# Nanobody variants against a DUF1330 domain-containing protein

Target, a DUF1330 domain-containing protein from Pseudomonadota: MPAYMISWVRVEDTEVHSKDYLPNAHAILTRHGGKALSIIDNLEATEGNLPDGRFILMEFPTKAHAEGFYNDEEYQPLKALRHTISNSDMAIFDEGLVA

Starting nanobody (VHH): QVQLVESGGGMVQPGGSLRLSCAASGFTGEDGYWSWVRRAPGKGPEWVSVILLSTGMKSYADSVEGRFTISRDNAKNTLYLQMNSLKPEDTALYYCARSNMLSDLSLRTYWGQGTQVTVSS

The predicted pose of the binder on its target:
Amino acid sequence: MPAYMISWVRVEDTEVHSKDYLPNAHAILTRHGGKALSIIDNLEATEGNLPDGRFILMEFPTKAHAEGFYNDEEYQPLKALRHTISNSDMAIFDEGLVA
Amino acid sequence: QVQLVESGGGMVQPGGSLRLSCAASGFTGEDGYWSWVRRAPGKGPEWVSVILLSTGMKSYADSVEGRFTISRDNAKNTLYLQMNSLKPEDTALYYCARSNMLSDLSLRTYWGQGTQVTVSS
């Protein structure tokens, strides 16, 4: 059953993020079978309040693959750097999918 | 042919200091990142600190921030970890790891042999 990760990312240092974080994180994401389905820089709320920032919808083959990426030992230093140069709201789920 | 060689480990009392070194040879790029990772007895790997090769930006695990300092000497191609105010929980085998982007955009990580740090009274 596929799993999804949704996130809103607010980047404070765009040069470090684009040049150093993203390429390295992408390599790790790809080996865990992850792929971005949607990337929206300014997702505006139709109703209510949504987090600010870049919206990203990602798909993984299973929830275990998504957790494998998030907990990958090579990813941990990149995760820590991301927390230094950005803020994010995110969730991973594989429930409620309608077959 | 790339190589990473750690040194500087040893035994110290709580509150002491050590400086770890990681000498690199054979690397031909300034992309990716260079980090310290430790493995305590019976535990999995725990990243400690990282430096980005292109910008020099640094980050630390919460458990060591304020006590440890990562630095790099480009002329000597050496990474350092200055460890101050050492605690028994810092006891571990410390590895130097360097992750570089290859030409096919894959990430490859190279590891040293590790250097033992033991903090005990």
């Amino acid at each position: 059953m596929p799993a999804y990760m949704i996130s809103w990312v607010r980047v404070e240092d765009t040069e470090v993020h684009s040049k150093d974080y993203l390429p390295n994180a992408h390599a790790i994401l790809t080996r865990h079978g992850g792929k971005a389905l949607s990337i929206i820089d300014n997702l505006e709320a139709t109703e209510g309040n949504l987090p600010d920032g870049r919206f990203i919808l990602m798909e993984f083959p299973t929830k275990a693959h998504a957790e494998g990426f998030y907990n990958d030992e090579e990813y941990q230093p990149l995760k820590a750097l991301r927390h230094t140069i950005s803020n994010s709201d995110m969730a991973i789920f594989d429930e409620g999918l309608v077959a | 042919q790339v190589q990473l060689v750690e040194s500087g480990g040893g035994m110290v009392q709580p509150g002491g200091s050590l400086r770890l070194s990681c000498a690199a040879s054979g690397f031909t790029g300034e992309d990716g990142y260079w980090s310290w990772v430790r493995r305590a007895p019976g535990k999995g790997p725990e990243w400690v600190s990282v430096i980005l090769l292109s910008t020099g930006m640094k980050s630390y695990a919460d458990s060591v921030e304020g006590r440890f300092t990562i630095s790099r000497d480009n002329a000597k191609n050496t990474l350092y970890l200055q460890m101050n105010s050492l605690k028994p929980e810092d006891t571990a085998l410390y590895y130097c790891a360097r992750s570089n982007m290859l030409s096919d955009l894959s990430l490859r990580t190279y590891w040293g042999q590790g250097t033992q740090v033991t903090v005990s009274s």

## The binding site

The nanobody covered a largely helical face of the target. Its CDR2 lay against target Val16, Asp20 and Leu81, while CDR1 Tyr33 sat among target Asn24, Glu74, Pro77 and Leu78. CDR3 reached target Pro23, Asn24, Ile28 and Glu74. From the binder's framework, Pro45 met target Glu73, and Trp47 covered target Gln76, Pro77 and Ala80.

All structures and binding effects described here were computed, not measured. Numbering runs sequentially along each chain and follows no antibody scheme. Every mutation was in the binder, and each design was compared with its parent, the best design up to that point.

## The CDR2 flank, CDR1 and the edge of CDR3

Set against the parent, Leu105→Ile was predicted to be the inferior binder. The leucine had only grazed target Ala27, and the variant could not be placed reliably on the target. So slight a contact did not explain the loss.

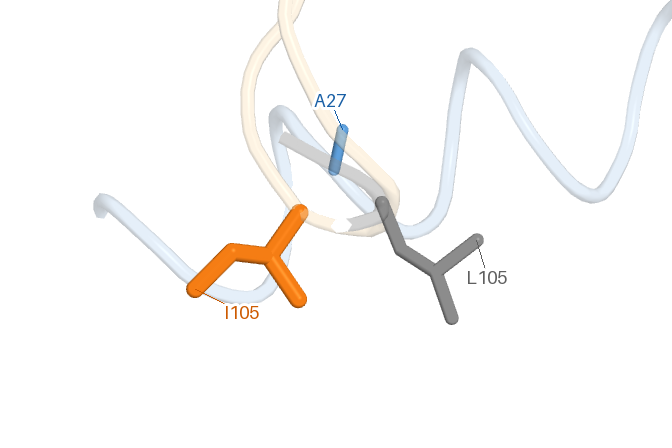
Leu105→Ile beside target Ala27, with the old side chain in gray, the new one in orange and the target in blue. Dashes in these pictures mark polar contacts in a single prediction; the discussion ignores those that don't recur across predictions.

Ser59→Thr made the modelled binder hold the target less tightly. The CDR2 serine had rested against target Leu81, and no dependable pose emerged for the variant. Threonine keeps the hydroxyl but adds a methyl branch, which may have been too bulky here.

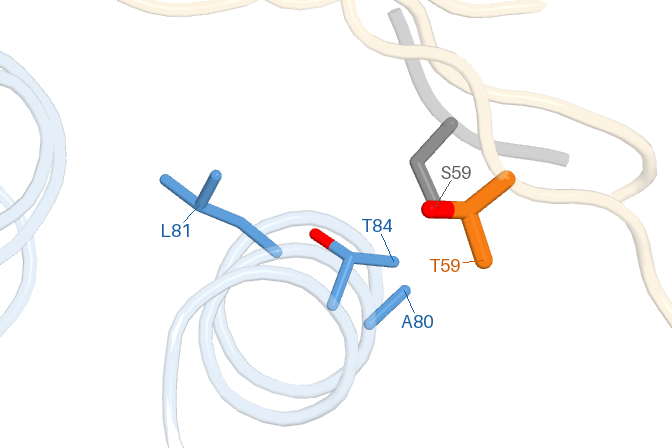
Ser59→Thr with target Ala80, Leu81 and Thr84.

Met57→Asn + Ser106→Leu was expected to weaken binding. The methionine had lain across target Val16, Thr84 and Ile85, while the serine had just reached target Ala27. A short amide could be a poor match for the mostly nonpolar patch under the methionine, but the new contacts were uncertain and this design did not separate the two mutations.

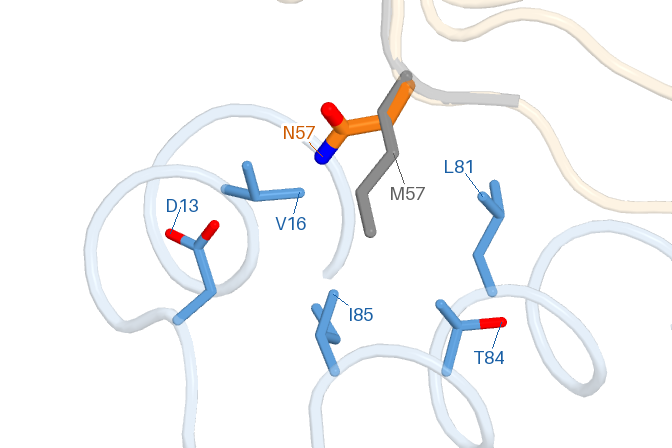
Met57→Asn, overlaid on the parent's pose, with target Val16, Leu81, Thr84 and Ile85.

Computed affinity decreased relative to the parent after Tyr33→His + Ser106→Asp. The tyrosine had nestled against target Asn24, Pro77 and Leu78 and hydrogen-bonded to the backbone of target Glu74, whereas the serine was peripheral. The shorter histidine might not span those contacts, although the variant's placement was unresolved and the aspartate may also have contributed.

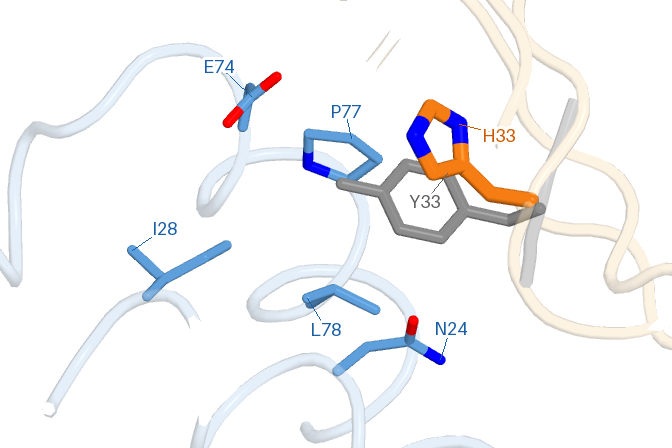
Tyr33→His, overlaid on the parent's pose, with target Asn24, Glu74, Pro77 and Leu78.

The Ser59→His design fell below the parent in predicted binding. It put an imidazole ring where serine had met target Leu81, and gave no trustworthy pose. As with threonine, the result suggested that extra volume was unwelcome.

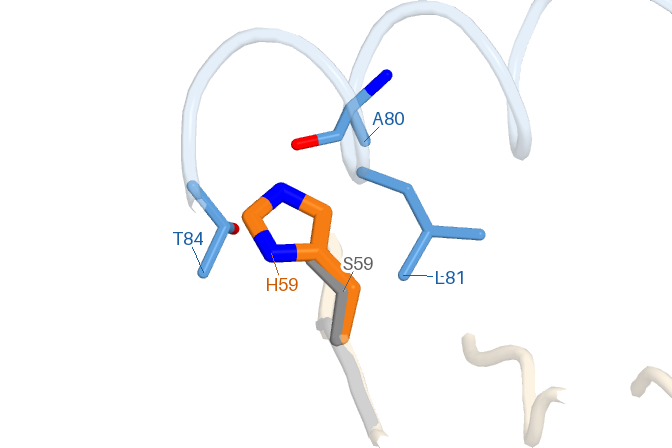
Ser59→His, overlaid on the parent's pose, with target Ala80, Leu81 and Thr84.

Ser106→Leu alone loosened the binder's modelled grip. The serine's faint contact with target Ala27 offered no explanation, and the leucine's contacts could not be assigned. The earlier loss with Met57→Asn + Ser106→Leu therefore could not be pinned on the asparagine.

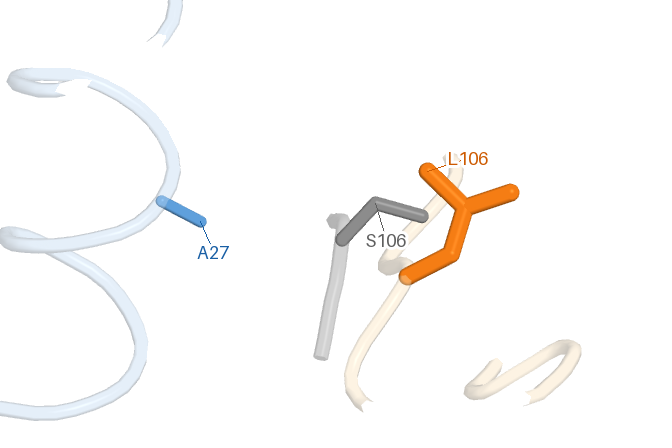
Ser106→Leu, overlaid on the parent's pose, beside target Ala27.

The prediction for Met57→Phe was weaker binding. The methionine had contacted target Val16, Thr84 and Ile85, but the variant had no well-defined position. Hydrophobicity alone was apparently insufficient, perhaps because a rigid ring adapts to this surface less readily than a flexible chain.

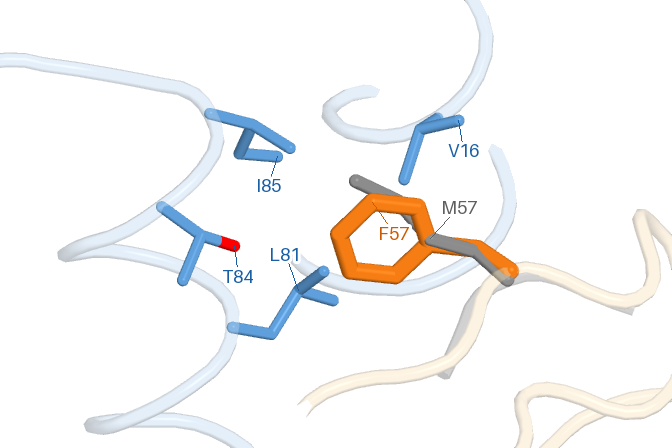
Met57→Phe with target Val16, Leu81, Thr84 and Ile85.

## CDR3 near target Glu74

With Ser99→Thr, predicted affinity increased over the parent. The serine had made no consistent target contact, and the threonine only brushed target Glu74. Elsewhere, binder Thr55 gained contact with target Lys19 and binder Leu107 with target Ala27, while binder Met57 left target Ile85. Binder Ser54 now hydrogen-bonded to target Asp20 through the backbone instead of the side chain. The benefit was probably indirect, with the branched residue perhaps steadying the base of CDR3. This design became the parent.

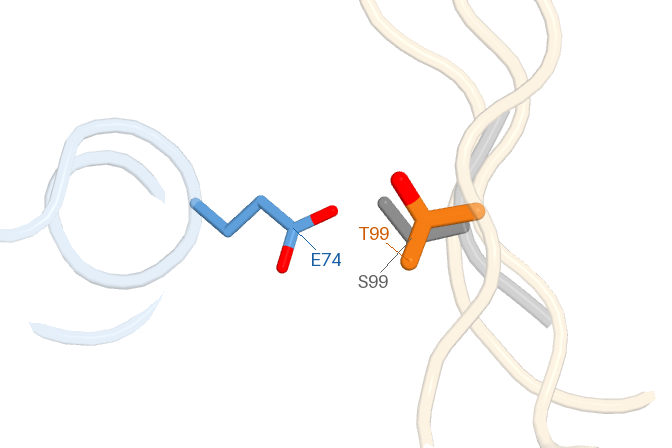
Ser99→Thr beside target Glu74.

Compared with the new parent, Leu107→Phe + Thr109→Lys was far inferior in computed binding. The leucine had leaned on target Ala27 and Ile28, and the threonine had hydrogen-bonded to target Glu74. Lysine can pair with glutamate, but there was no credible pose to support such a bridge. Its length, the bulk of the phenylalanine, or both may have disturbed CDR3.

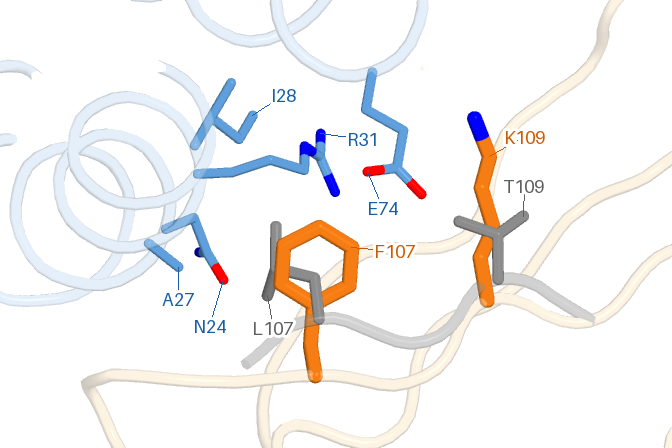
Leu107→Phe + Thr109→Lys, overlaid on the parent's pose, with target Ala27, Ile28 and Glu74.

## The loops across the helical face

Tyr33→Trp + Leu52→Phe + Met57→Arg left the modelled binder holding on about as tightly as before. Tryptophan kept the tyrosine's packing but lost its hydrogen bond to the target Glu74 backbone. Phenylalanine added target Pro77 and Leu78 to the leucine's contacts with Asp20 and Leu81. Arginine, like methionine in this parent, touched target Val16 and Leu81, and it added a salt bridge to target Asp13 and a hydrogen bond to target Thr84. The backbone hydrogen bond between binder Ser54 and target Asp20 disappeared. Gains and losses may have cancelled, and the parent was retained.

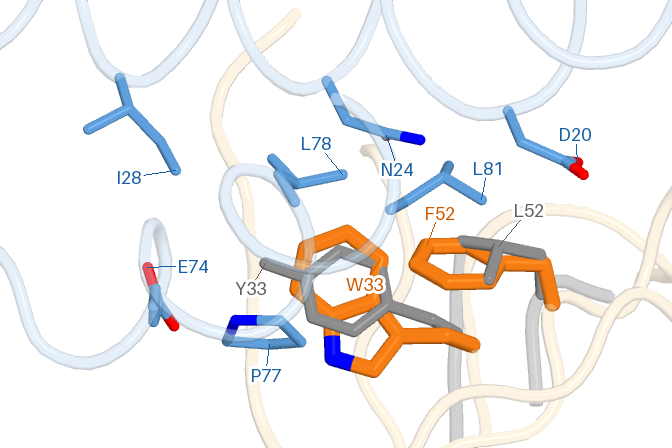
Tyr33→Trp + Leu52→Phe with target Asp20, Asn24, Glu74, Pro77, Leu78 and Leu81.

Met57→Ala + Leu105→Gly + Arg108→His was expected to strengthen binding. Alanine kept the contact with target Val16 but gave up Leu81. Glycine, like the leucine before it, skimmed target Ala27, and histidine lightly touched target Glu74 where arginine had had no regular partner. Target Asp20 gained a hydrogen bond with binder Ser54 and a backbone hydrogen bond with binder Thr55. A smaller residue 57 may have let CDR2 settle around that carboxylate, though no mutation was tested alone. All three were carried forward.

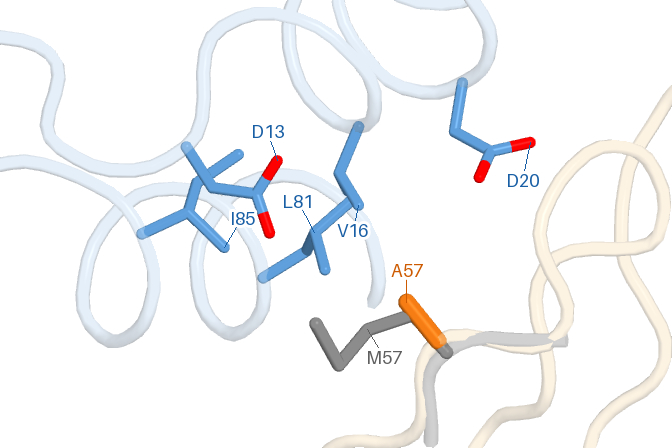
Met57→Ala with target Val16, Asp20 and Leu81.

Modelled affinity fell from that of the updated parent after Ser59→Phe. The serine had touched target Ala80 and hydrogen-bonded to its backbone. The ring instead reached target Val16, Leu81, Thr84 and Ile85, and binder Thr55 picked up target Glu15. Broader nonpolar contact apparently did not compensate for losing a small, well-placed hydrogen-bond donor.

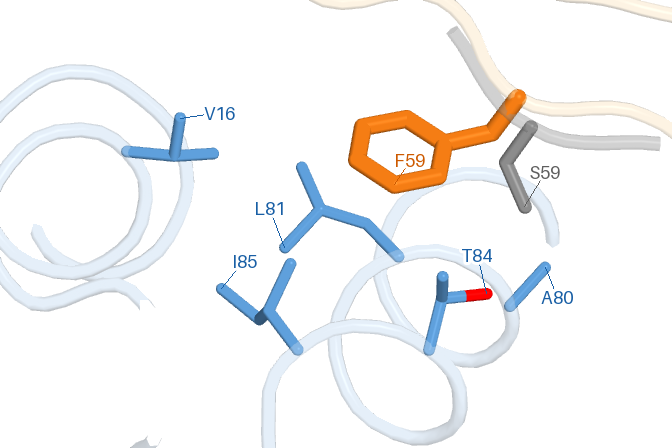
Ser59→Phe with target Val16, Ala80, Leu81, Thr84 and Ile85.

Against the parent, Ser35→His + Leu53→Gln + Leu107→Phe ranked far lower in predicted binding. Binder Ser35 and Leu53 had made only marginal contact with target Pro77 and Asp20, respectively, whereas binder Leu107 had fitted against target Asn24, Ala27 and Ile28. The variant's binding geometry was uncertain. Both designs containing Phe107 thus fared very poorly, which cast suspicion on the ring without isolating its effect.

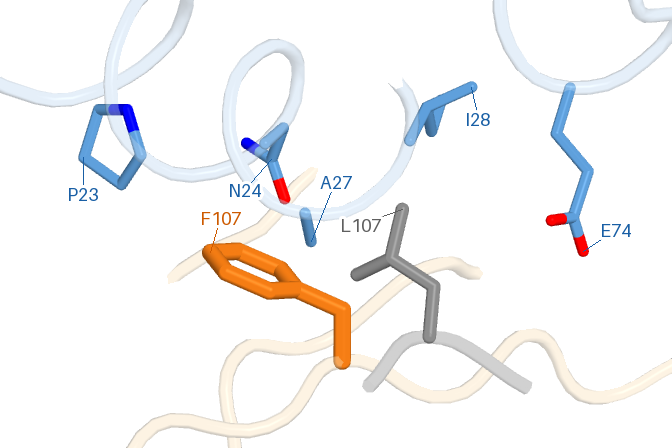
Leu107→Phe with target Asn24, Ala27 and Ile28.

Leu52→His + Ser54→Asn + Ser59→Val made the computed association much looser. The leucine had adjoined target Asp20 and Leu81. Binder Ser54 had touched target Lys19 and hydrogen-bonded to target Asp20, and binder Ser59 had bonded to the target Ala80 backbone. No reliable complex was obtained. Greater polarity at position 52 and the removal of both hydroxyls were all plausible causes.

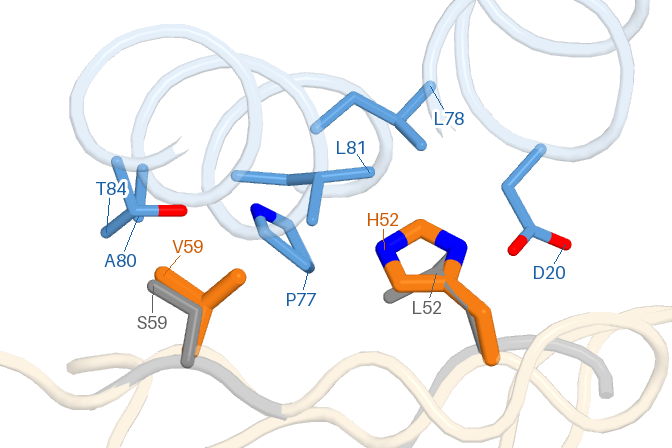
Leu52→His + Ser59→Val, overlaid on the parent's pose, with target Asp20, Pro77, Ala80 and Leu81.

The calculations suggested that Tyr33→Phe + Leu107→Asn weakened binding. Lacking the hydroxyl, phenylalanine lost the hydrogen bond to the target Glu74 backbone. It also left target Pro77, keeping Asn24 and Leu78. Asparagine retained target Ala27 but exchanged packing against target Asn24 and Ile28 for a hydrogen bond to target Arg31. That bond and new contacts from binder Met101 to target Asn24 and Ala27 seemingly did not offset the losses.

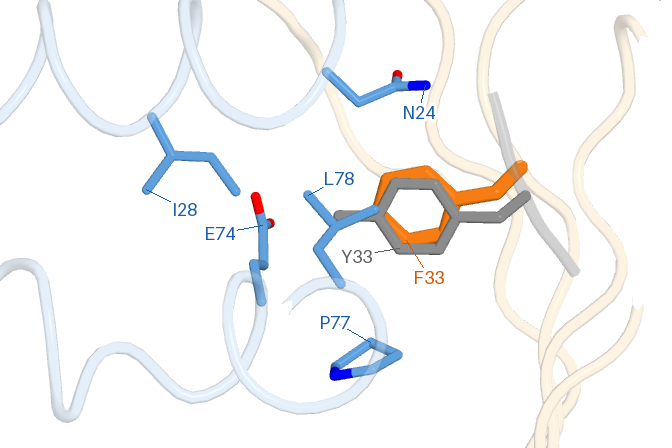
Tyr33→Phe with target Asn24, Glu74, Pro77 and Leu78.

## The surface from target Asp20 to Pro77

Predicted affinity dropped sharply from the parent's level following Thr55→Asn. The threonine had fitted against target Val16, Lys19 and Asp20, holding the aspartate through both side-chain and backbone hydrogen bonds. Asparagine made only glancing contact with target Val16 and Asp20. Binder Ser54 also lost its contact with target Lys19 and its backbone bond to target Asp20, and binder Ala57 parted from target Val16. This single mutation implied that threonine's hydroxyl and methyl groups helped seat the whole CDR2 turn.

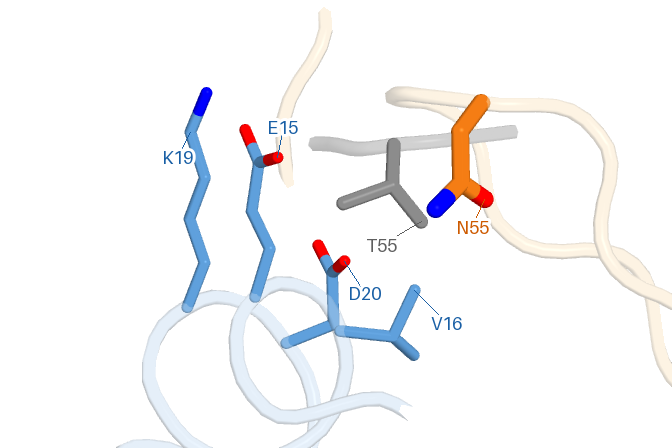
Thr55→Asn with target Glu15, Val16, Lys19 and Asp20.

The Tyr33→Leu + Ser35→Pro + Leu52→Arg design was far inferior to the parent in modelled binding. The nanobody adopted a different pose. Leucine 33 met target Leu81 in place of all the tyrosine's partners, and the proline lost the serine's light touch on target Pro77. Arginine exchanged the old contacts with target Asp20 and Leu81 for target Val16 and a salt bridge to target Asp13. Removing the aromatic ring, placing proline in a strand or adding charge near a nonpolar patch could each have displaced the binder.

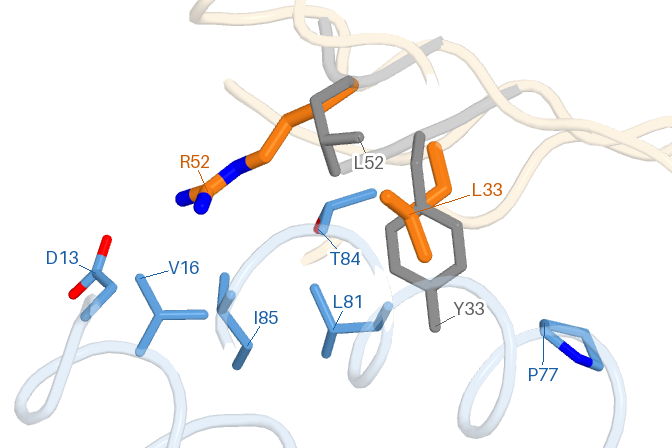
Tyr33→Leu + Leu52→Arg, with the parent overlaid on the variant's pose, near target Asp13, Val16, Pro77 and Leu81.

Val50→Ala + Leu52→Phe was predicted to make the binder hold the target more tightly. Alanine kept only a trace of the valine's contact with target Pro77, while phenylalanine preserved the leucine's contacts with target Asp20 and Leu81 and extended to target Pro77 and Leu78. Binder Ser59 gained a hydrogen bond to the target Pro77 backbone, and binder Ser54 lost its side-chain bond to target Asp20. The alanine may have made room for the ring, which had brought no net gain in the earlier design that kept Val50, although that design also differed elsewhere. Both mutations were kept.

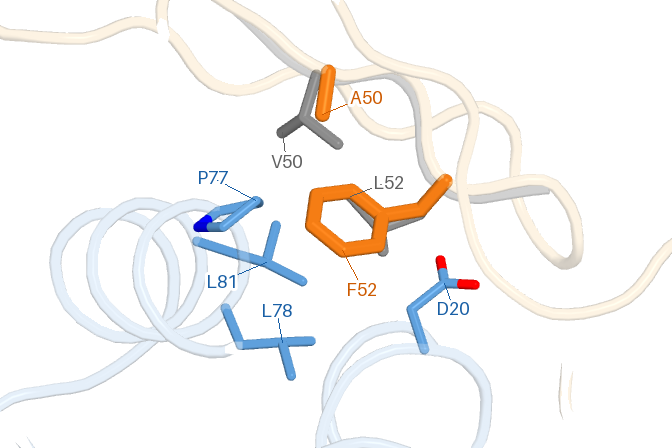
Val50→Ala + Leu52→Phe with target Asp20, Pro77, Leu78 and Leu81.

## The interface as a whole

The best design carried Val50→Ala + Leu52→Phe + Met57→Ala + Ser99→Thr + Leu105→Gly + Arg108→His. It ranked far above the starting nanobody in predicted binding, and its interface was modelled with confidence.

Final sequence: QVQLVESGGGMVQPGGSLRLSCAASGFTGEDGYWSWVRRAPGKGPEWVSAIFLSTGAKSYADSVEGRFTISRDNAKNTLYLQMNSLKPEDTALYYCARTNMLSDGSLHTYWGQGTQVTVSS

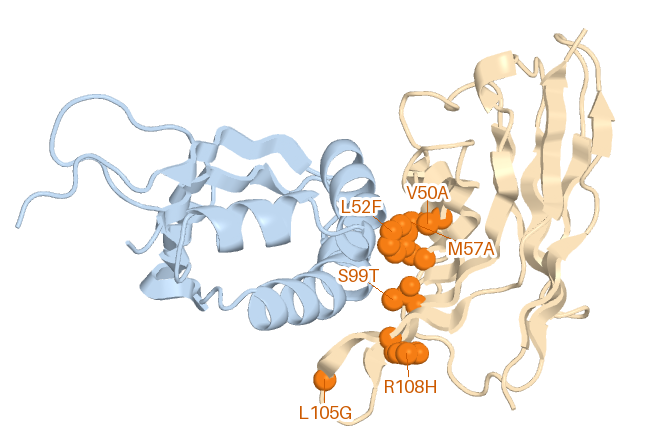
The final complex, with the target in pale blue, the binder in pale orange and side chains that differ from the start as orange spheres.

The predictions favored a binder with aromatic side chains over the target's Pro77, Leu78, Ala80 and Leu81 patch. Binder Tyr33, Trp47 and Phe52 supplied them, the last paired with a small Ala50, and Tyr33 also hydrogen-bonded to the target backbone. Around this core, compact hydroxyl-bearing residues made the polar contacts: binder Ser54 and Thr55 at target Asp20, binder Ser59 at the target Pro77 backbone, and binder Thr109 at target Glu74. Binder Met101 and Leu107 provided nonpolar cover for target Pro23, Asn24, Ala27 and Ile28.

Single mutations gave the clearest support to binder Thr55, Ser59 and Thr99, whereas Ala57, Gly105 and His108 were favored only as a group. The predictions argued against enlarging binder Ser59, and against Asn55, Phe57, Ile105 or Leu106. Less directly, combined mutations counted against a smaller residue at binder position 33, a polar or charged one at 52, and an aromatic or polar one at 107. Neither a new salt bridge nor a wider contact patch was enough in itself, and the favored designs kept the binder's hydrogen bonding to target Asp20 and Glu74.